The target was a bacterial bleomycin resistance protein, which protects cells by sequestering the antibiotic bleomycin.

Target sequence: MGLGAITPILRCFDEAKTREFFLDFLGFQVDWEHRFEDGLPLYMQVSRDGCVLHLSEHHGDCSPGAALRITTSDVDAYQRELIAKQYKNARPGVEEVPWGGREMTVRDPSGNRLVFVNRQPEIPD

Starting nanobody sequence: EVQLVESGGGLVQAGGSLRLFCAASGFTSSPFLMAWLRQAPGKRREWVAMILIPGISEYADSVKDRFTISRDNAKNTVSLQMNSLKPEDTAIYFCAAVTNPKRSRVEDLDHWGQGTQVTVSS

The predicted pose of the binder on its target:
Amino acid sequence: MGLGAITPILRCFDEAKTREFFLDFLGFQVDWEHRFEDGLPLYMQVSRDGCVLHLSEHHGDCSPGAALRITTSDVDAYQRELIAKQYKNARPGVEEVPWGGREMTVRDPSGNRLVFVNRQPEIPD
Amino acid sequence: EVQLVESGGGLVQAGGSLRLFCAASGFTSSPFLMAWLRQAPGKRREWVAMILIPGISEYADSVKDRFTISRDNAKNTVSLQMNSLKPEDTAIYFCAAVTNPKRSRVEDLDHWGQGTQVTVSS
């Protein structure tokens, strides 16, 4: 028995800004979305490669201000992709951290913090 | 052989309570969304409550604060607790589900039970 990958649930407040940030800027795609009837809160799954997130407008579903660390194969390449989009609300950089890695932090329009980090080599034991 | 089977209906006096149950069977995985709908004599069928995944539920305005939908994925059941019942709640209550996760709007309900009668006397 083992635990698997996680699917974080992030609180969102503004649908248009949320879609712009995750889809247009970060390059995620919508896998499915749920709004039972017009006027009800949105809940959707977005993904890019192996990274799956849920985005929720429901008030009681999760707290705003979440922080996530997300592994990537090449954070520098991703940073170059994001900068090339000339997104007005973020120009993220890559920083070296005290433990020897490189990280890129972005904040979504709802106050969540996403930290992209290079995938560490697998440890044999 | 997907099936939804409702139970728990009956006759109750106004102001009373009733709990409906819906057992789902034959699904390869839990339905993406489950809902309760009702149809009163001479009226169109209307949704009453829906539940997506644990903790995400919505209610029609006419039953808000009186009805509570809940879901037990281990038993593959959904229930509807109905409090402060009114004669206007008299209807056949249907359990329904959406299995296709692409869209989960009320018009996407694709599996239905046979219904259970709820009668609220004045």
């Amino acid at each position: 028995m083992g635990l698997g990958a996680i699917t974080p649930i992030l609180r969102c407040f503004d649908e248009a800004k949320t879609r712009e940030f995750f889809l247009d800027f970060l390059g995620f795609q919508v896998d499915w979305e749920h709004r039972f009837e017009d006027g009800l809160p949105l809940y959707m799954q977005v993904s890019r490669d192996g990274c799956v997130l849920h985005l929720s407008e429901h008030h009681g579903d999760c707290s705003p201000g979440a922080a996530l660390r997300i592994t990537t194969s090449d954070v520098d390449a991703y940073q170059r992709e994001l900068i090339a989009k000339q997104y007005k609300n973020a120009r993220p950089g890559v920083e070296e951290v005290p433990w020897g890695g490189r990280e890129m932090t972005v904040r979504d329009p709802s106050g969540n913090r996403l930290v992209f980090v290079n995938r560490q080599p697998e440890i044999p034991d | 052989e997907v099936q939804l089977v409702e139970s728990g209906g009956g006759l109750v006096q106004a102001g009373g309570s009733l709990r409906l149950f819906c057992a789902a069977s034959g699904f390869t995985s839990s339905p993406f969304l489950m809902a309760w709908l009702r149809q009163a004599p001479g009226k169109r069928r209307e949704w009453v409550a829906m539940i997506l995944i644990p903790g995400i539920s919505e209610y029609a305005d006419s039953v808000k604060d009186r009805f509570t939908i809940s879901r037990d994925n281990a038993k593959n059941t959904v229930s509807l607790q109905m409090n402060s019942l009114k004669p206007e709640d008299t209807a056949i209550y249907f359990c329904a589900a959406v299995t296709n996760p692409k869209r989960s709007r009320v018009e996407d309900l694709d599996h239905w039970g046979q219904g259970t009668q709820v009668t609220v006397s004045s």

The site on the target combined strand residues, including Trp32, His34, Tyr43 and His54, with loops bearing Phe36, His58 and the acidic Glu37, Asp38 and Asp61. Every structure and every verdict on binding here came from computation, not from experiment.

Numbering is sequential along each chain, and residues below belong to the nanobody unless assigned to the target. The starting design could not be placed reliably on the target.

## Step 1: positions 50 and 102

The double mutation p.Met50Tyr/p.Lys102Tyr ranked better than the start and was kept. In the pose that emerged, Tyr50 in CDR2 lay against target Phe36 and hydrogen-bonded to target His58. Tyr102 in CDR3 touched target Asp31 and Trp32, bonding to the former's backbone. Tyrosine offers both a ring and a hydroxyl, but the two contributions were not separated.

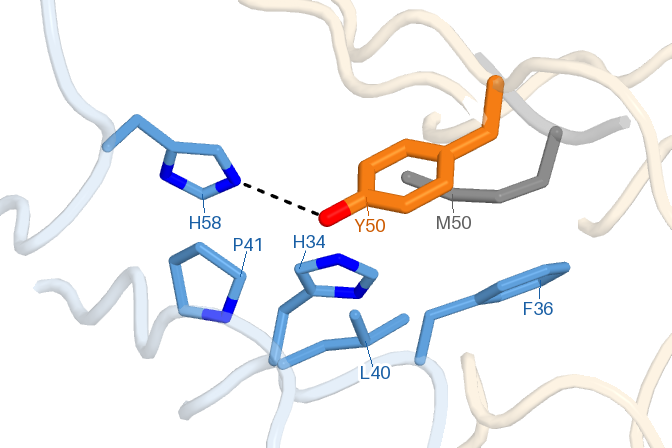
p.Met50Tyr (old side chain gray, new orange) is shown with target Phe36 and His58 (blue). The close-ups each come from a single predicted structure, whose polar contacts are dashed; a bond that most other predictions lack is treated as absent in the text.

## Step 2: position 32

In CDR1, p.Phe32Ile ranked worse and was dropped. Phenylalanine had spanned target Trp32 and His34, whereas isoleucine reached only the tryptophan, and Tyr50 and Tyr102 lost their earlier hydrogen bonds. A flat ring probably fitted this aromatic pair better than a branched chain.

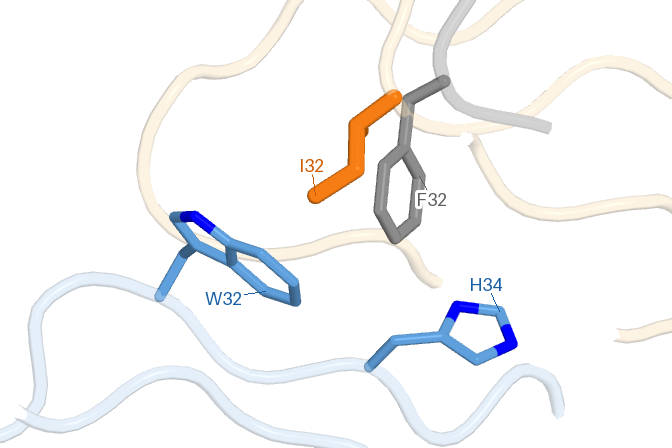
p.Phe32Ile appears beside target Trp32 and His34.

## Step 3: positions 102 and 106

With p.Tyr102Lys/p.Val106Trp, the nanobody ranked better and became the best design so far. The restored Lys102 still touched target Trp32 but left target Asp31. Trp106 in CDR3 kept valine's packing and backbone hydrogen bond with target Phe36, while its larger side chain also touched and hydrogen-bonded to target Glu37.

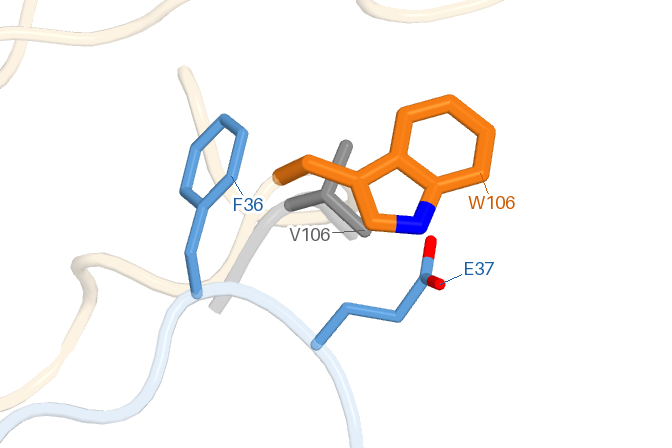
p.Val106Trp is drawn with target Phe36 and Glu37.

## Step 4: positions 52, 58 and 101

The combination p.Leu52His/p.Glu58Ile/p.Pro101Tyr ranked far worse and was discarded. In CDR2, His52 gave up target His34 for target His58 and a hydrogen bond to target Asp61, while Ile58 moved from target Pro41 to target His58. Tyr50 lost its bond to that histidine, perhaps through crowding. Tyr101 in CDR3 stayed on target Trp32, but Lys102 did not.

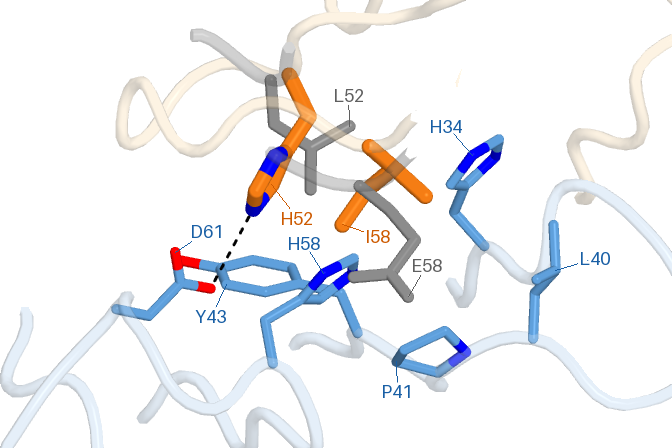
p.Leu52His/p.Glu58Ile is shown among target His34, Pro41, Tyr43, His58 and Asp61.

## Step 5: positions 57 and 101

A far worse ranking followed p.Ser57Leu/p.Pro101Ile, so neither was retained. Position 57 in CDR2 remained peripheral, and Ile101 met target Trp32 as proline had. However, Lys102 left that tryptophan and Trp106 lost its bond to target Glu37. Proline's rigidity may have helped shape CDR3.

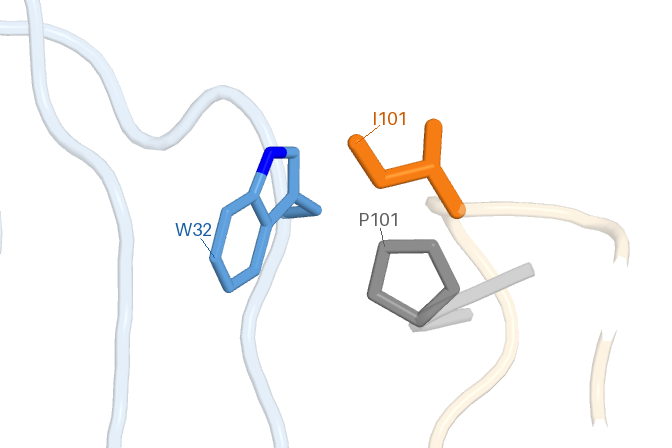
p.Pro101Ile appears with target Trp32.

## Step 6: positions 52 and 54

The CDR2 pair p.Leu52Val/p.Pro54Ile ranked far worse and was rejected. Leucine had rested on target His34 and Tyr43, but the shorter valine found no consistent partner. Ile54 kept proline's contact with target Tyr43 and lost target Ile9. Both positions remained hydrophobic, suggesting that reach and shape mattered.

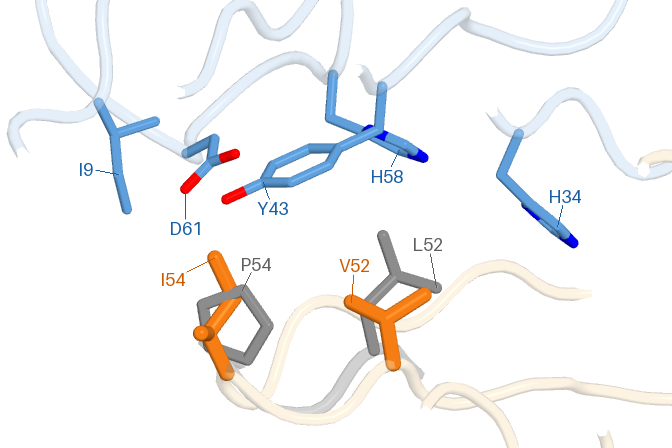
p.Leu52Val/p.Pro54Ile is drawn with target Ile9, His34 and Tyr43.

## Step 7: positions 56 and 106

The variant p.Ile56His/p.Trp106Ile ranked worse and was set aside. His56 in CDR2 still met target Tyr43 and His58 but no longer target Asp61. Ile106 held target Phe36 without reaching target Glu37, and Tyr50 lost its hydrogen bond. New contacts with target His34 apparently did not compensate.

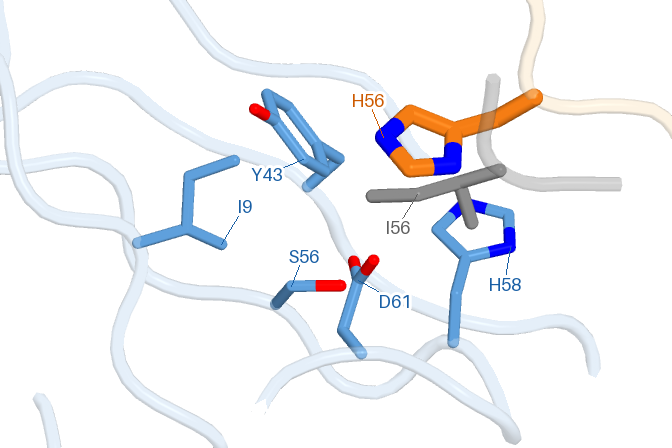
p.Ile56His is shown with target Tyr43, His58 and Asp61.

## Step 8: positions 50, 56 and 104

Together, p.Tyr50Val/p.Ile56Ser/p.Ser104Gln ranked worse and went no further. Val50 touched target Phe36 but had no hydroxyl for target His58. Ser56 left target Tyr43 and gained hydrogen bonds to target Asp61. In CDR3, Ser104 had hydrogen-bonded to target His34, which the longer glutamine merely grazed.

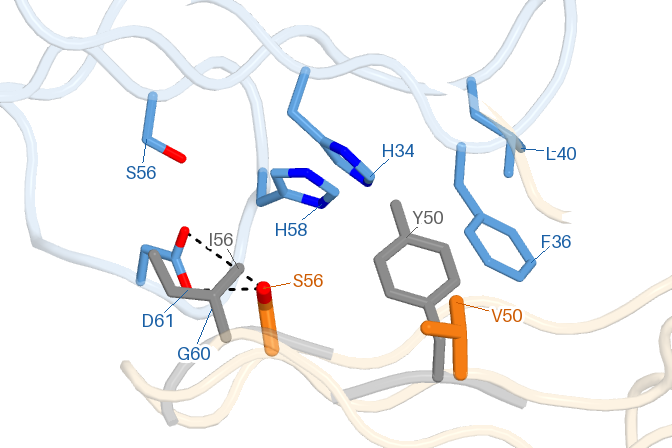
p.Tyr50Val/p.Ile56Ser appears among target Phe36, His58, Gly60 and Asp61.

## Step 9: position 56

On its own, p.Ile56Ala ranked better and was carried forward. Alanine retained target His58 and Asp61 while releasing target Tyr43, and Trp106 lost its bond to target Glu37. Tyr50 now packed against target His58 as well as bonding to it, so the smaller side chain may have let this pair settle together.

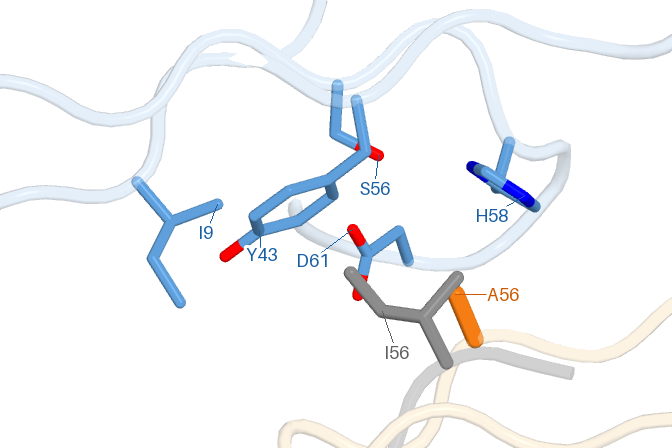
p.Ile56Ala is drawn with target Tyr43, His58 and Asp61.

## Step 10: positions 50, 58 and 106

The set p.Tyr50Met/p.Glu58Ser/p.Trp106Ile ranked far worse and was dropped. Met50 lay against target His34 and Phe36 but lost tyrosine's hold on target His58. Ser58 bonded to that residue instead of touching target Pro41, and Ile106 lost target Glu37. As in step 8, removing Tyr50 was a plausible but unisolated cause.

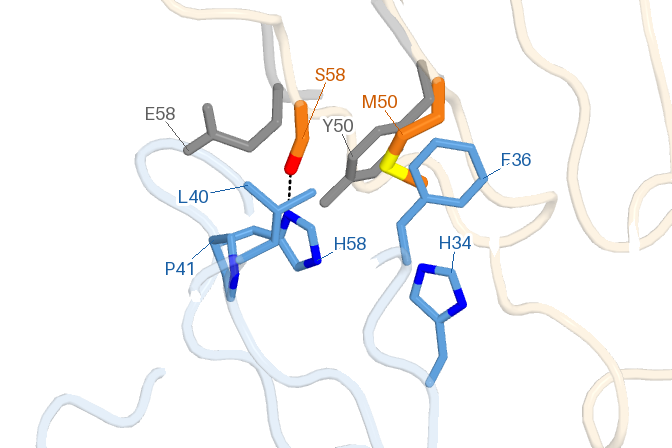
p.Tyr50Met/p.Glu58Ser is shown with target His34, Phe36, Pro41 and His58.

## Step 11: positions 32, 57 and 105

After p.Phe32Tyr/p.Ser57Ile/p.Arg105Thr, the design ranked far worse and was discarded. Previously, Phe32 had covered target Trp32 and His34, Ser57 had brushed target His58, and Arg105 in CDR3 had formed a salt bridge with target Asp38. Threonine cannot supply that charge, but no reliable pose remained from which to read new contacts.

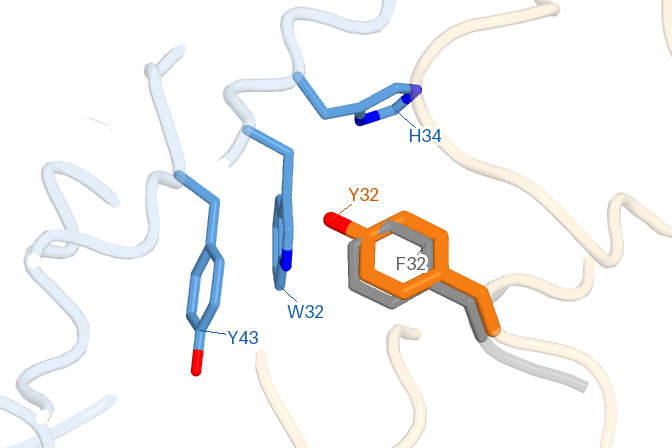
p.Phe32Tyr appears with target Trp32, His34 and Tyr43.

## Step 12: positions 56 and 106

The mutations p.Ala56Arg/p.Trp106Tyr ranked far worse and were not kept. Arg56 added a salt bridge to target Asp61, but Tyr106 lost target Glu37, Tyr50 lost its hydrogen bond, and Lys102 left target Trp32. Arginine's bulk may have cost more than its charge gained.

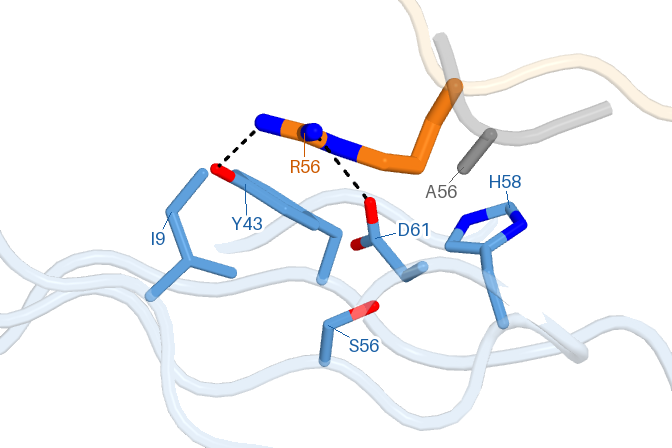
p.Ala56Arg is drawn beside target His58 and Asp61.

## Step 13: positions 54, 57 and 106

With p.Pro54Phe/p.Ser57Thr/p.Trp106Val, the nanobody ranked better, giving a new best design so far. Where proline had touched only target Tyr43, Phe54 reached target Trp32, Tyr43 and His54. Thr57 stayed marginal, and Val106 kept target Phe36 while releasing target Glu37. Filling the aromatic patch was the likeliest benefit, although three residues changed together.

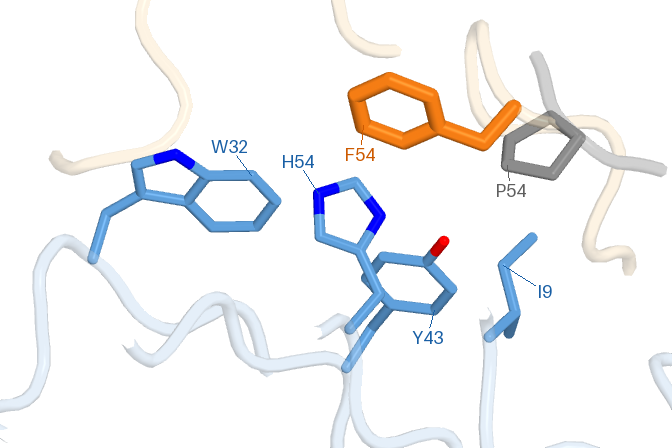
p.Pro54Phe is shown among target Trp32, Tyr43 and His54.

## Step 14: position 104

The single mutation p.Ser104Glu ranked far worse, so serine stayed. Its two hydrogen bonds to target His34 vanished, and glutamate made no lasting contact. Phe32 and Leu52 also changed partners, suggesting a shifted pose. A longer, negative side chain probably suited this close approach to an acidic region poorly.

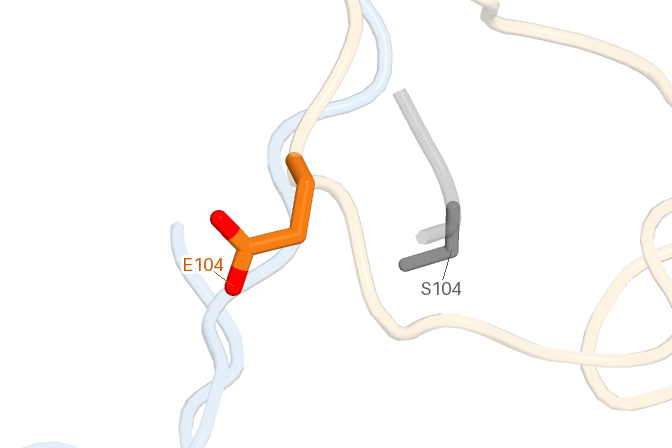
p.Ser104Glu is shown with the old binder laid onto the new pose and no target residue near enough to draw.

## Step 15: positions 54 and 106

The pair p.Phe54Thr/p.Val106Ile ranked worse and was rejected. Thr54 kept target Tyr43 but lost target Trp32 and His54, whereas Ile106 reproduced valine's contacts. This pointed toward the missing ring as the cause, without proving it.

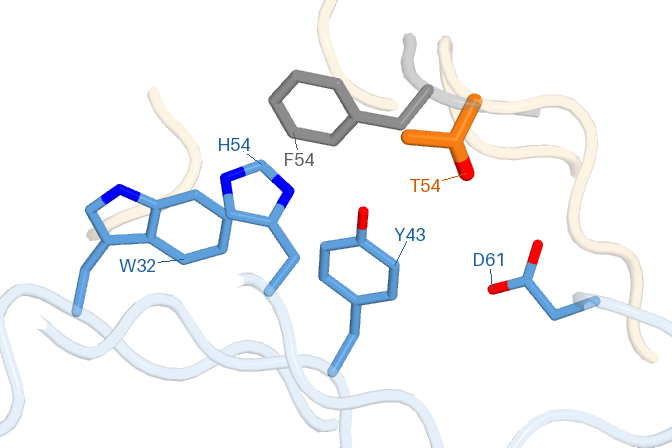
p.Phe54Thr appears with target Trp32, Tyr43 and His54.

## Step 16: positions 32, 54 and 57

Combining p.Phe32Leu/p.Phe54Tyr/p.Thr57Ala gave a design that ranked far worse and was dropped. Leu32 only skimmed target Trp32 and His34, and Tyr54 exchanged the aromatic patch for target Ile9, perhaps because its hydroxyl did not fit. Ala57 had no stable partner, and Pro101 lost target Trp32.

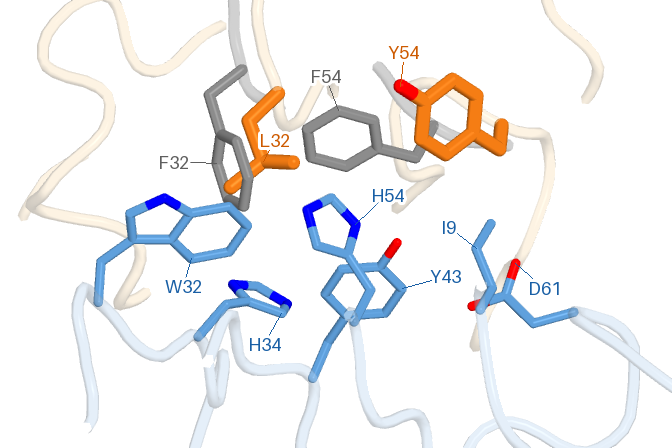
p.Phe32Leu/p.Phe54Tyr is drawn with target Ile9, Trp32, His34, Tyr43 and His54.

## Step 17: position 105

By itself, p.Arg105Ser ranked far worse, and arginine was retained. The salt bridge to target Asp38 disappeared, and serine formed nothing steady in its place. Phe32 and Leu52 shifted as in step 14, suggesting that the charge pair helped orient the whole interface.

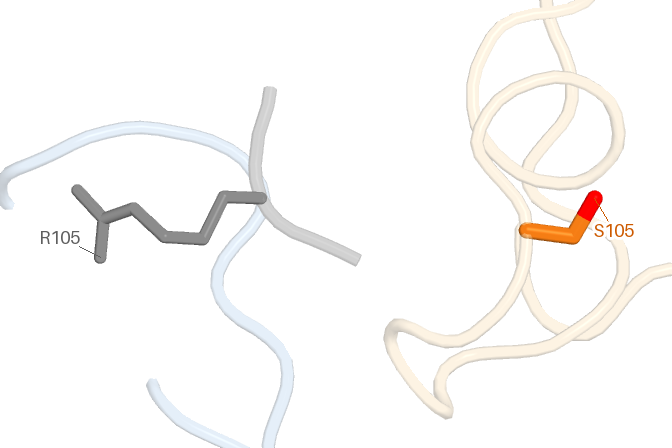
p.Arg105Ser is shown with the old binder overlaid on the new pose and no target residue within drawing range.

## Step 18: position 33

The CDR1 mutation p.Leu33Ile ranked worse and was not adopted. Isoleucine kept leucine's contact with target Phe36 and added target His34, while Lys102 lost target Trp32. These contacts did not clearly explain the decline.

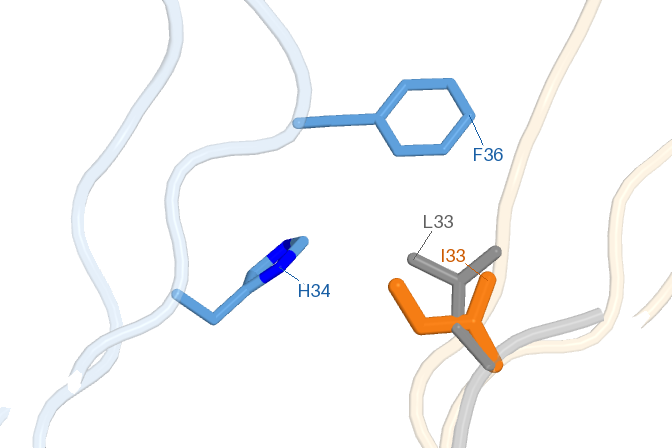
p.Leu33Ile appears beside target His34 and Phe36.

## What the predictions favored

The best design overall came from step 13 and carried p.Met50Tyr/p.Pro54Phe/p.Ile56Ala/p.Ser57Thr. It ranked far better than the start, with a confidently predicted interface.

Final sequence: EVQLVESGGGLVQAGGSLRLFCAASGFTSSPFLMAWLRQAPGKRREWVAYILIFGATEYADSVKDRFTISRDNAKNTVSLQMNSLKPEDTAIYFCAAVTNPKRSRVEDLDHWGQGTQVTVSS

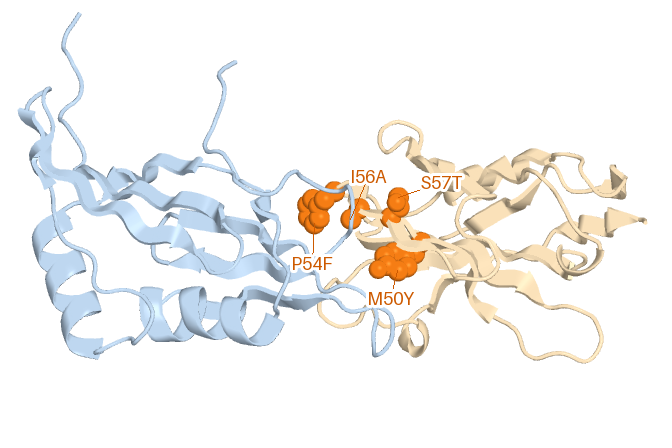
The final complex shows the target in pale blue, the nanobody in pale orange, and side chains changed from the start as orange spheres.

The predictions favored rings against the target's aromatic surface: Phe32 on target Trp32 and His34, Phe54 on target Trp32, Tyr43 and His54, and Tyr50 on target Phe36 and His58, hydrogen-bonding to the latter. Leu52 bridged target His34 and Tyr43, while Leu33, framework Trp47, Val106 and Leu109 gathered around target Phe36.

They also favored two polar anchors, a small Ser104 bonding to target His34 and a positive Arg105 pairing with target Asp38, along with a compact alanine at 56. Position 106 kept its backbone bond with every side chain tried, and the final design needed no tryptophan there.

Designs ranked worse when they removed the ring at 32, lengthened residue 104, neutralized residue 105 or put isoleucine at 33. Replacing Leu52 or Pro101, or placing tyrosine at 32 or 54, was also disfavored, though only tested in combination. An added contact was no guarantee of better predicted binding when established ones were lost.